User: A phenylalanine beside two acidic residues marks this site on a DUF985 domain-containing protein from Bacteroidota. How does editing an 83-residue minibinder change its fit there?

Target: MQLLNLLNKYRMNASKLIQELNLQPHPEGGYYKETYRGEPRIKLDNGKERNSSTAIYYMLTNEDKSHFHKVLSDEIWLFHQGETIIIYEIDQHGELVTHLLGINFSKGESPQIVIPKGNWFAAQIESKTGFSLVSCIVAPGFEFEDFILANKQELLSQYSKYHDIISEMSL

Starting binder: NKESKKEKLKMFRKIMKDTFKEAFKEKKEPDPEVVQKAFIEILRKIIEKGFSQDDQAMFMKEMQKFSKKLMKEFKKKKKKEEQ

Computed backbone of the complex, before any changes:
Amino acid sequence: MQLLNLLNKYRMNASKLIQELNLQPHPEGGYYKETYRGEPRIKLDNGKERNSSTAIYYMLTNEDKSHFHKVLSDEIWLFHQGETIIIYEIDQHGELVTHLLGINFSKGESPQIVIPKGNWFAAQIESKTGFSLVSCIVAPGFEFEDFILANKQELLSQYSKYHDIISEMSL
Amino acid sequence: NKESKKEKLKMFRKIMKDTFKEAFKEKKEPDPEVVQKAFIEILRKIIEKGFSQDDQAMFMKEMQKFSKKLMKEFKKKKKKEEQ
Repeated sequence: MQLLNLLNKYRMNASKLIQELNLQPHPEGGYYKETYRGEPRIKLDNGKERNSSTAIYYMLTNEDKSHFHKVLSDEIWLFHQGETIIIYEIDQHGELVTHLLGINFSKGESPQIVIPKGNWFAAQIESKTGFSLVSCIVAPGFEFEDFILANKQELLSQYSKYHDIISEMSL
Repeated sequence: NKESKKEKLKMFRKIMKDTFKEAFKEKKEPDPEVVQKAFIEILRKIIEKGFSQDDQAMFMKEMQKFSKKLMKEFKKKKKKEEQ
């Protein structure tokens, strides 16, 4: 009974945040709402234009994953509250880098983490219960044309030594 | 180009409609968790078909519009239940 009440509390808090912050499902997984889109326009090297920056609220529950994807701009993750997030990044050299997003500094957590443009990354909360609320800032600003979901089999063939993490965190 | 895009959107809307029909079989309200699981299933199907990045972006924008509509209905229903 006590454990079931705790689990129900966490689900209600996440549902309440979705409602109060007007979050909606994100294609990568989890829930988001864009809160800022900078008015200045930046011309990219490929000739396309983007807003100077964008910011979203982003929420993961224990039942959600941010599946392996990449964005063609740098993405800054800013911790707000909840459970620690584990971010798996495959860097420009093909090496796995694991980040802990949170505020427990003695455990090596950082409340701010940058994922460089073009790197594959995925995320989940560390706990088996609860949720985590963060902001993600993308500069130059985000458009879905910049968002690339990984194909699992293609990613496995490129990075076979990380088979287990890729299998778990890809669509 | 416009005709190809129109045909791809038509195919995508059918995938989306069929997936949501299945997802709402047991629960007929726009619960955010049900919508999120349906989105994951839709995107898995799109990835399997090998659509371009531009096509996938077009589909994700379509999903965003549909999701906003469903989440408005969810919020209205929850507000009534709290009264």

Reply: The binder meets the site with its second and third helices. Every structure here, and every gain, loss or tie, is computed rather than measured. Edited residues are the binder's; the partners they touch are the target's.

User: What about p.Ser67Arg with p.Lys68Asn? Ser67 grazes Gln24 and Pro25, and Lys68 rests against Gln24.

Reply: This candidate scores far below the start. Arg67 hydrogen-bonds to Gln24 and Tyr32, but Asn68 has no steady partner, and binder Gln53 loses its bond to Glu145's backbone. The bulky arginine may disturb the helix's seating.

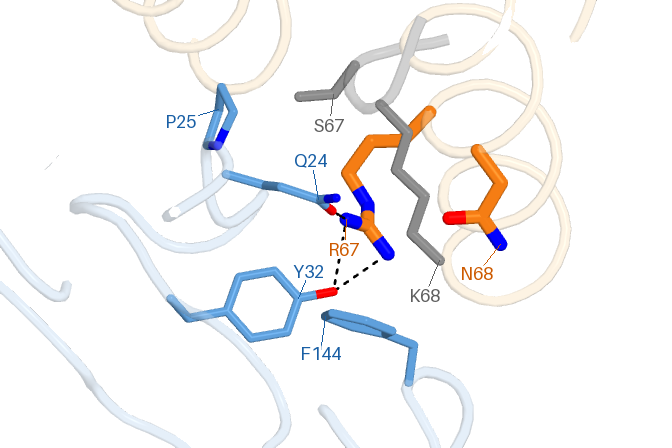
Edits p.Ser67Arg and p.Lys68Asn near target Gln24 and Tyr32, with old side chains gray, new ones orange and target residues blue. These views use one predicted model apiece and draw its polar contacts as dashes; the discussion ignores those that don't recur across predictions.

User: And p.Gln36Leu with p.Phe39Val? Both originals touch Pro25; Gln36 also meets Gly29 and Tyr31 and hydrogen-bonds to the backbone of His26 and Gly30.

Reply: By the score, it is far inferior, and no reliable pose emerges. Leucine's side chain cannot make those hydrogen bonds, a plausible cause.

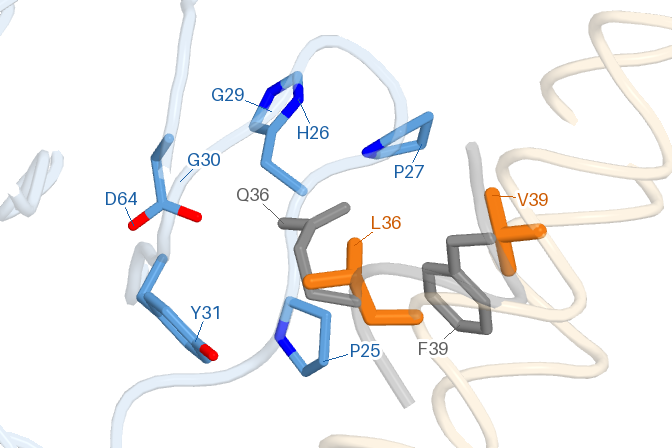
Edits p.Gln36Leu and p.Phe39Val near target Pro25, His26 and Gly30.

User: Gln53 bonds to Glu145's backbone and touches Ile148, while Ala57 sits against Phe144 and Glu145. What do p.Gln53Ile and p.Ala57Ser do?

Reply: They score far below the start, leaving the binder's placement uncertain. Both swaps favor a helix less, which may contribute.

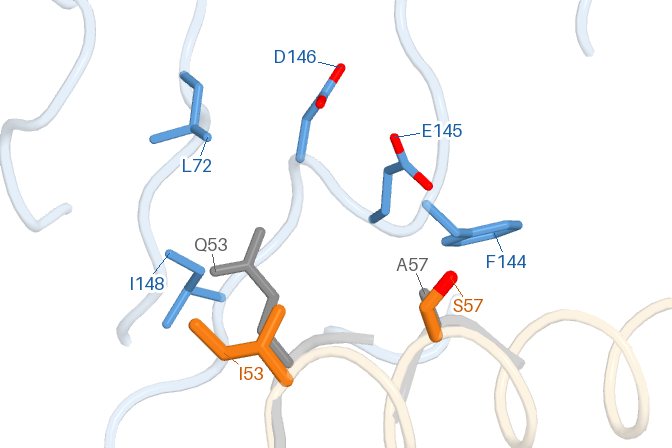
Edits p.Gln53Ile and p.Ala57Ser near target Phe144, Glu145 and Ile148.

User: How about p.Gln36Arg, at that backbone-bonding glutamine, with p.Lys78Arg, where lysine brushes Gln19?

Reply: The candidate is inferior by the score. Arg36 bonds to Tyr31 and forms a salt bridge with target Asp64, and Arg78 leans on Gln19. These apparently cannot replace glutamine's bonds to the loop backbone.

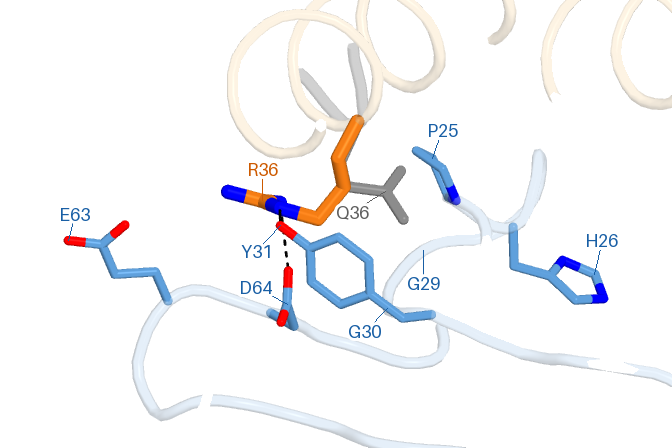
Edit p.Gln36Arg near target Gly30, Tyr31 and Asp64.

User: Ile47 touches Leu149, Asn151 and Leu171; Asp54 hardly reaches Glu145. What of p.Ile47Leu with p.Asp54Ser?

Reply: It scores level with the start, which stays. Leu47 keeps both leucines, probably preserving the useful hydrophobic contact, while Ser54 has no steady partner.

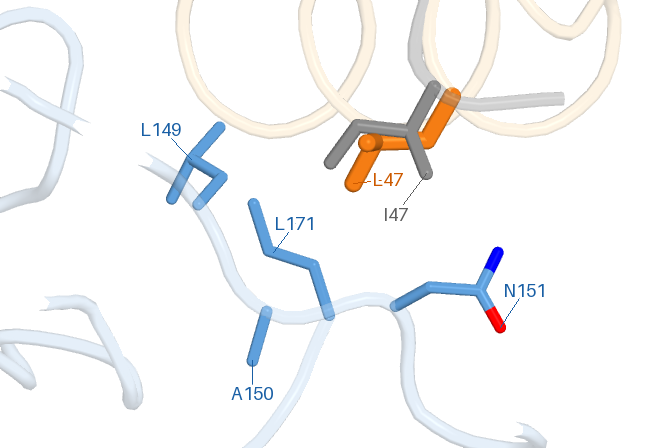
Edit p.Ile47Leu near target Leu149, Asn151 and Leu171.

User: And p.Phe39Leu with p.Ile47Val, changing the residues against Pro25 and the Leu149 patch?

Reply: The score is about unchanged, so neither is kept. Leu39 touches Pro25 and Pro27, and Val47 retains only Leu149. Smaller hydrophobic side chains seem tolerable here.

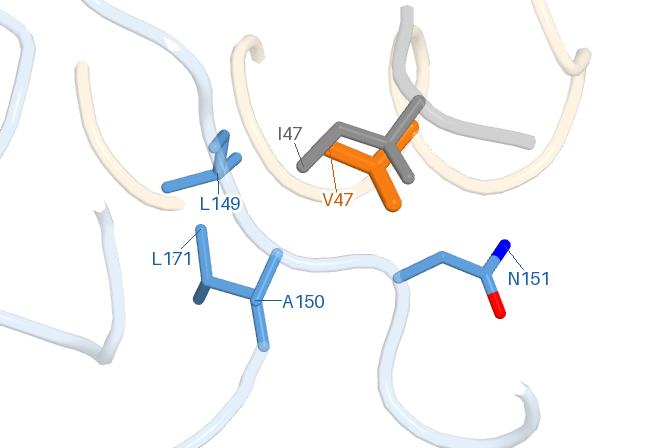
Edit p.Ile47Val near target Leu149 and Leu171.

User: Binder Pro32 lies against Ile18, and Glu82 skims Gln19. How do p.Pro32Gln and p.Glu82Asp fare?

Reply: Far below the start, by the score. Gln32 keeps Ile18 and adds hydrogen bonds to Ser15 and Tyr31; Asp82 has no steady contact. The contacts don't explain the drop, though proline's rigidity may help start the second helix.

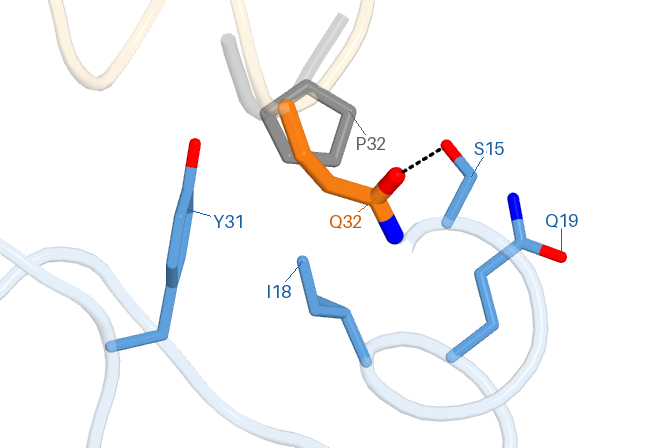
Edit p.Pro32Gln near target Ser15, Ile18 and Tyr31.

User: What about p.Met63Gln with p.Lys75Arg? Met63 has no steady partner, and Lys75 hydrogen-bonds to Asn22.

Reply: This candidate scores above the start and becomes the running best. Gln63 stays unpartnered, while Arg75 keeps the bond and lies against Gln19 and Asn22. Arginine's broad tip plausibly suits that polar patch, though either edit could be responsible.

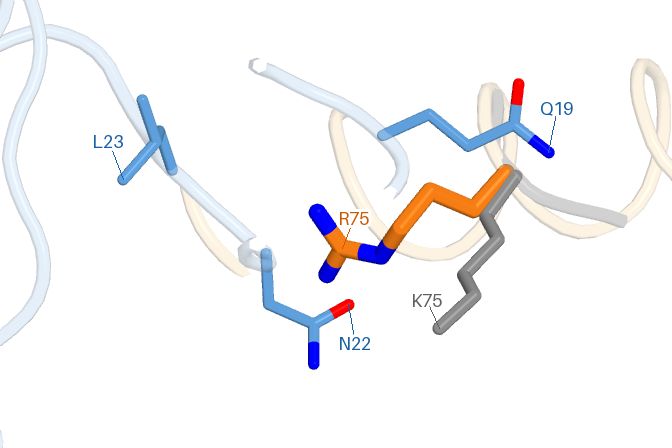
Edit p.Lys75Arg near target Gln19, Asn22 and Leu23.

User: Gln36 still bonds to Gly30's backbone, and Ile40 touches Leu171. What happens with p.Gln36Ile and p.Ile40Ser?

Reply: They score below the running best. Ile36 touches Pro25, Gly30 and Tyr31 without the bond, and Ser40 only grazes His67 and Leu171. Both the polar anchor and the hydrophobic bulk may be missed.

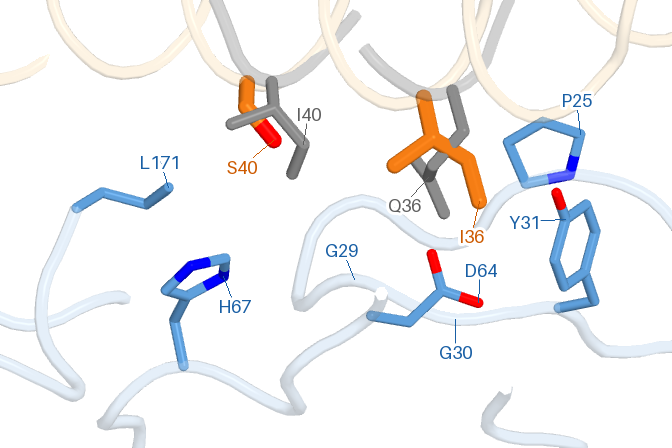
Edits p.Gln36Ile and p.Ile40Ser near target Gly30, Tyr31 and Leu171.

User: And p.Lys68Met with p.Lys78Asn, where the lysines rest against Gln24 and Gln19, respectively?

Reply: The score barely moves, and the running best stands. Met68 bonds to Gln24 through its own backbone, and Asn78 bonds to Gln19. Neither positive charge appears essential.

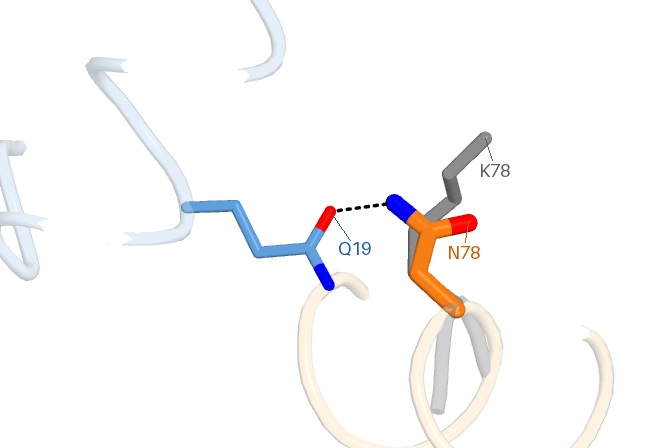
Edit p.Lys78Asn beside target Gln19.

User: Gln53 touches Ile148; binder Gln64 touches Phe144 and hydrogen-bonds to Tyr32. What do p.Gln53Leu and p.Gln64Leu give?

Reply: An inferior candidate, by the score. The leucines keep those neighbors, but the bond to Tyr32 disappears. Leaving its hydroxyl without that partner may be the cost.

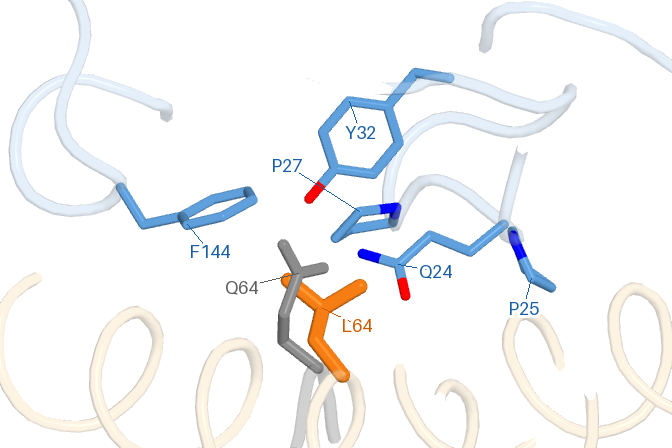
Edit p.Gln64Leu near target Tyr32 and Phe144.

User: How about p.Arg44Leu with p.Lys79Ser? Arg44 meets Leu171, and Lys79 just brushes Gln19.

Reply: It scores far below the running best. Leu44 and Ser79 keep similar contacts, but binder Ile47 loses Leu149 and Asn151. Leu171 ends the target chain, so a positive charge near its carboxylate might matter.

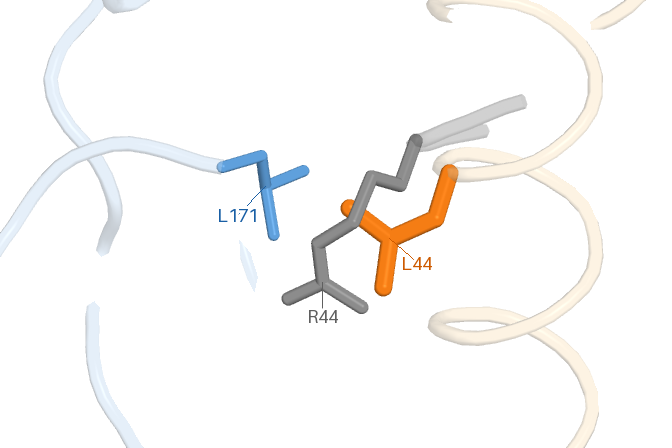
Edit p.Arg44Leu beside target Leu171.

User: What of p.Gln53Asn with p.Ser67Thr, at the residues touching Ile148 and grazing Gln24 and Pro25?

Reply: The pair is inferior by the score. Asn53 keeps Ile148 and Thr67 meets Pro25, so lost contacts offer no explanation. Asparagine and threonine are both mediocre helix formers, which may count.

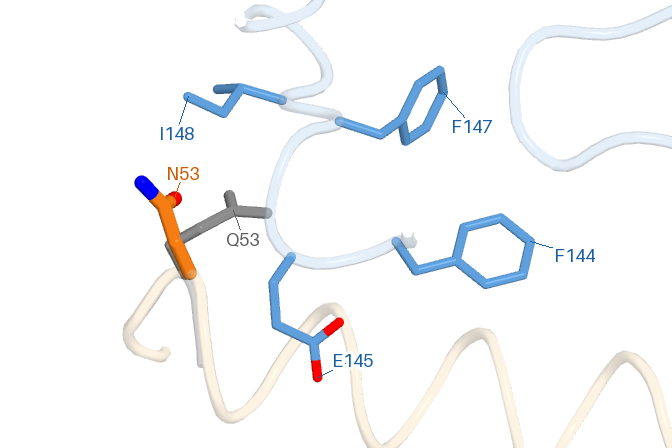
Edit p.Gln53Asn near target Glu145 and Ile148.

User: And p.Gln53Tyr with p.Lys78Gln, where the old residues touch Ile148 and Gln19, respectively?

Reply: This one roughly ties the running best and is not kept. Both contacts persist, suggesting position 53 has room for a ring and does not strictly need glutamine.

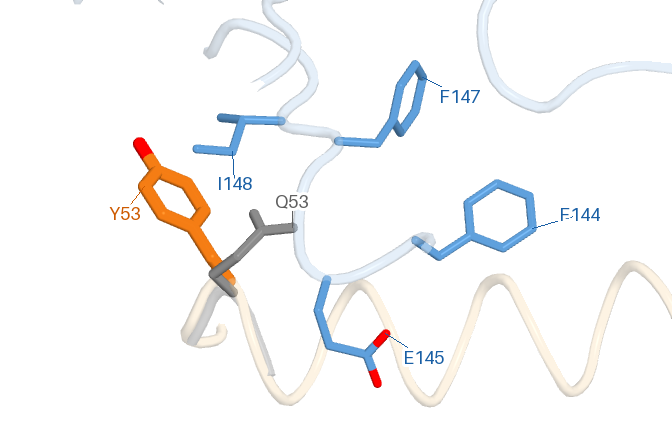
Edit p.Gln53Tyr near target Phe144 and Ile148.

User: Lys68 and Met71 both touch Gln24, and Met71 also covers Pro25. What about p.Lys68Leu with p.Met71Thr?

Reply: The score falls far below the running best. Both keep Gln24, but Thr71 and binder Gln36 lose Pro25, and binder Pro32 loses Ile18. Threonine may be too short to fill methionine's space.

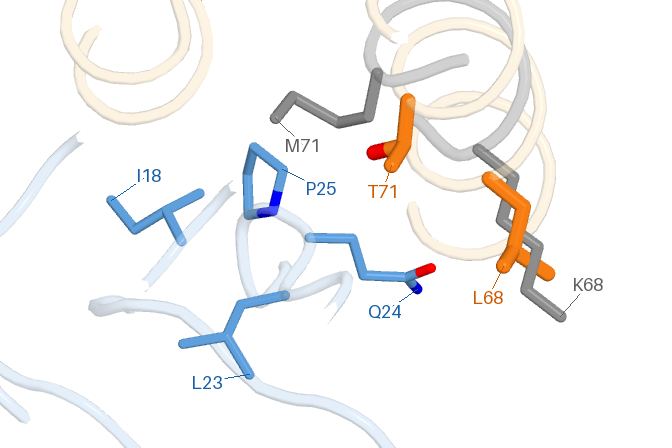
Edits p.Lys68Leu and p.Met71Thr near target Gln24 and Pro25.

User: How do p.Phe39Gln and p.Ile40Leu fare? Phe39 rests against Pro25, and Ile40 against Leu171.

Reply: Superior by the score, they carry forward into a new running best. Gln39 only skims Pro25 and His26, while Leu40 spans His67 and Leu171. Binder Gln36 regains its bond to His26's backbone, and binder Arg75 bonds to Leu23's. The helix may sit better, though neither edit is isolated.

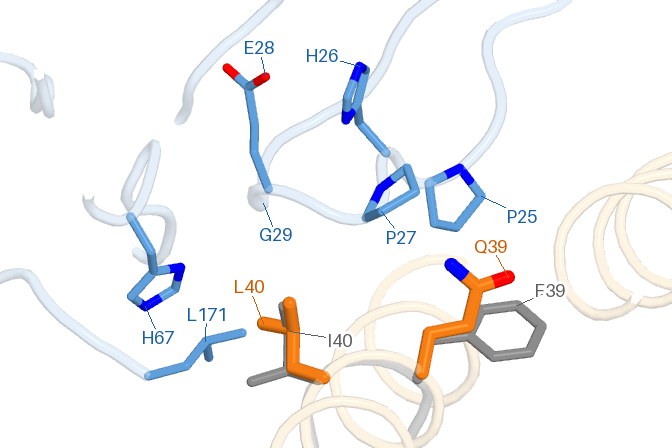
Edits p.Phe39Gln and p.Ile40Leu near target Pro25, His67 and Leu171.

User: And p.Gln39Gly with p.Arg44Lys, given Gln39's faint contacts and Arg44's contact with Leu171?

Reply: They score about even with the running best, which remains. Gly39 has no steady partner, and Lys44 keeps Leu171 and the positive charge. Position 39 seems to need little side chain.

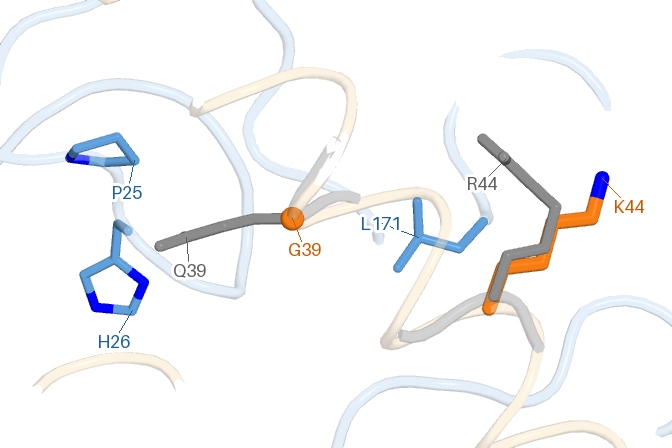
Edits p.Gln39Gly and p.Arg44Lys near target Pro25, His26 and Leu171.

User: Met71 covers Gln24 and Pro25; Arg75 touches Gln19 and bonds to Asn22 and Leu23. What do p.Met71Trp and p.Arg75Thr do?

Reply: The candidate scores below the running best, and its pose shifts. Trp71 trades Pro25 for Ile18, and Thr75 has no steady contact. The ring's bulk, threonine's short reach or both could be responsible.

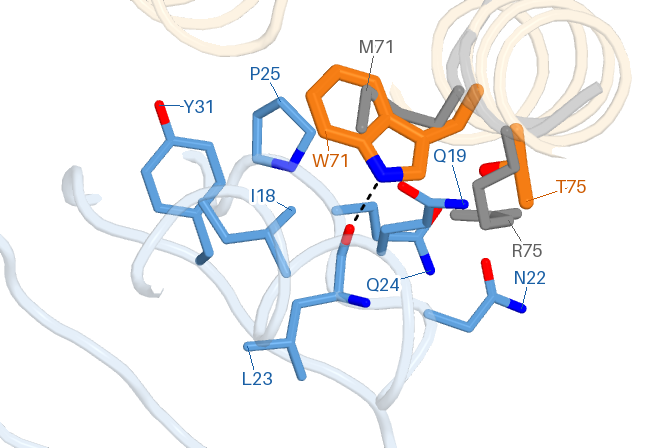
Edits p.Met71Trp and p.Arg75Thr near target Ile18, Asn22 and Pro25.

User: Which design is best overall?

Reply: The one carrying p.Phe39Gln, p.Ile40Leu, p.Met63Gln and p.Lys75Arg. It scores above the start, with a confidently predicted interface.

Final binder: NKESKKEKLKMFRKIMKDTFKEAFKEKKEPDPEVVQKAQLEILRKIIEKGFSQDDQAMFMKEQQKFSKKLMKEFRKKKKKEEQ

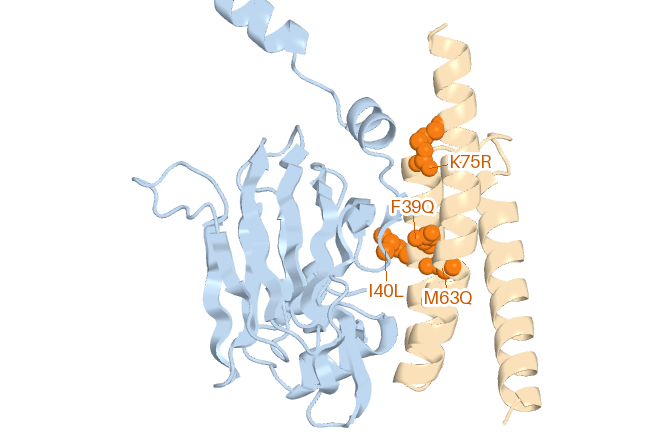
The whole final complex, with the target pale blue, the binder pale orange and side chains differing from the start as orange spheres.

User: What does this target want from a binder?

Reply: The predictions favor glutamine at binder position 36 for the backbone of target His26 and Gly30, glutamine at 64 for Tyr32, and arginine at 75 for Asn22 and Leu23. They favor hydrophobic side chains elsewhere: Pro32 against Ile18, Leu40 and Ile47 around Leu171, and Met71 over Pro25. Binder Ala57 and Met60 meet Phe144, Leu43 meets Leu149, and Lys61 pairs with Glu145, though of these only Ala57 is ever edited.

Positions 39, 47 and 78 accept some variety. With the caution that every edit comes paired, the predictions argue against replacing Pro32, Gln36, Gln64 or Met71, enlarging Ser67, shrinking 40 or 75, and removing the positive charge at 44.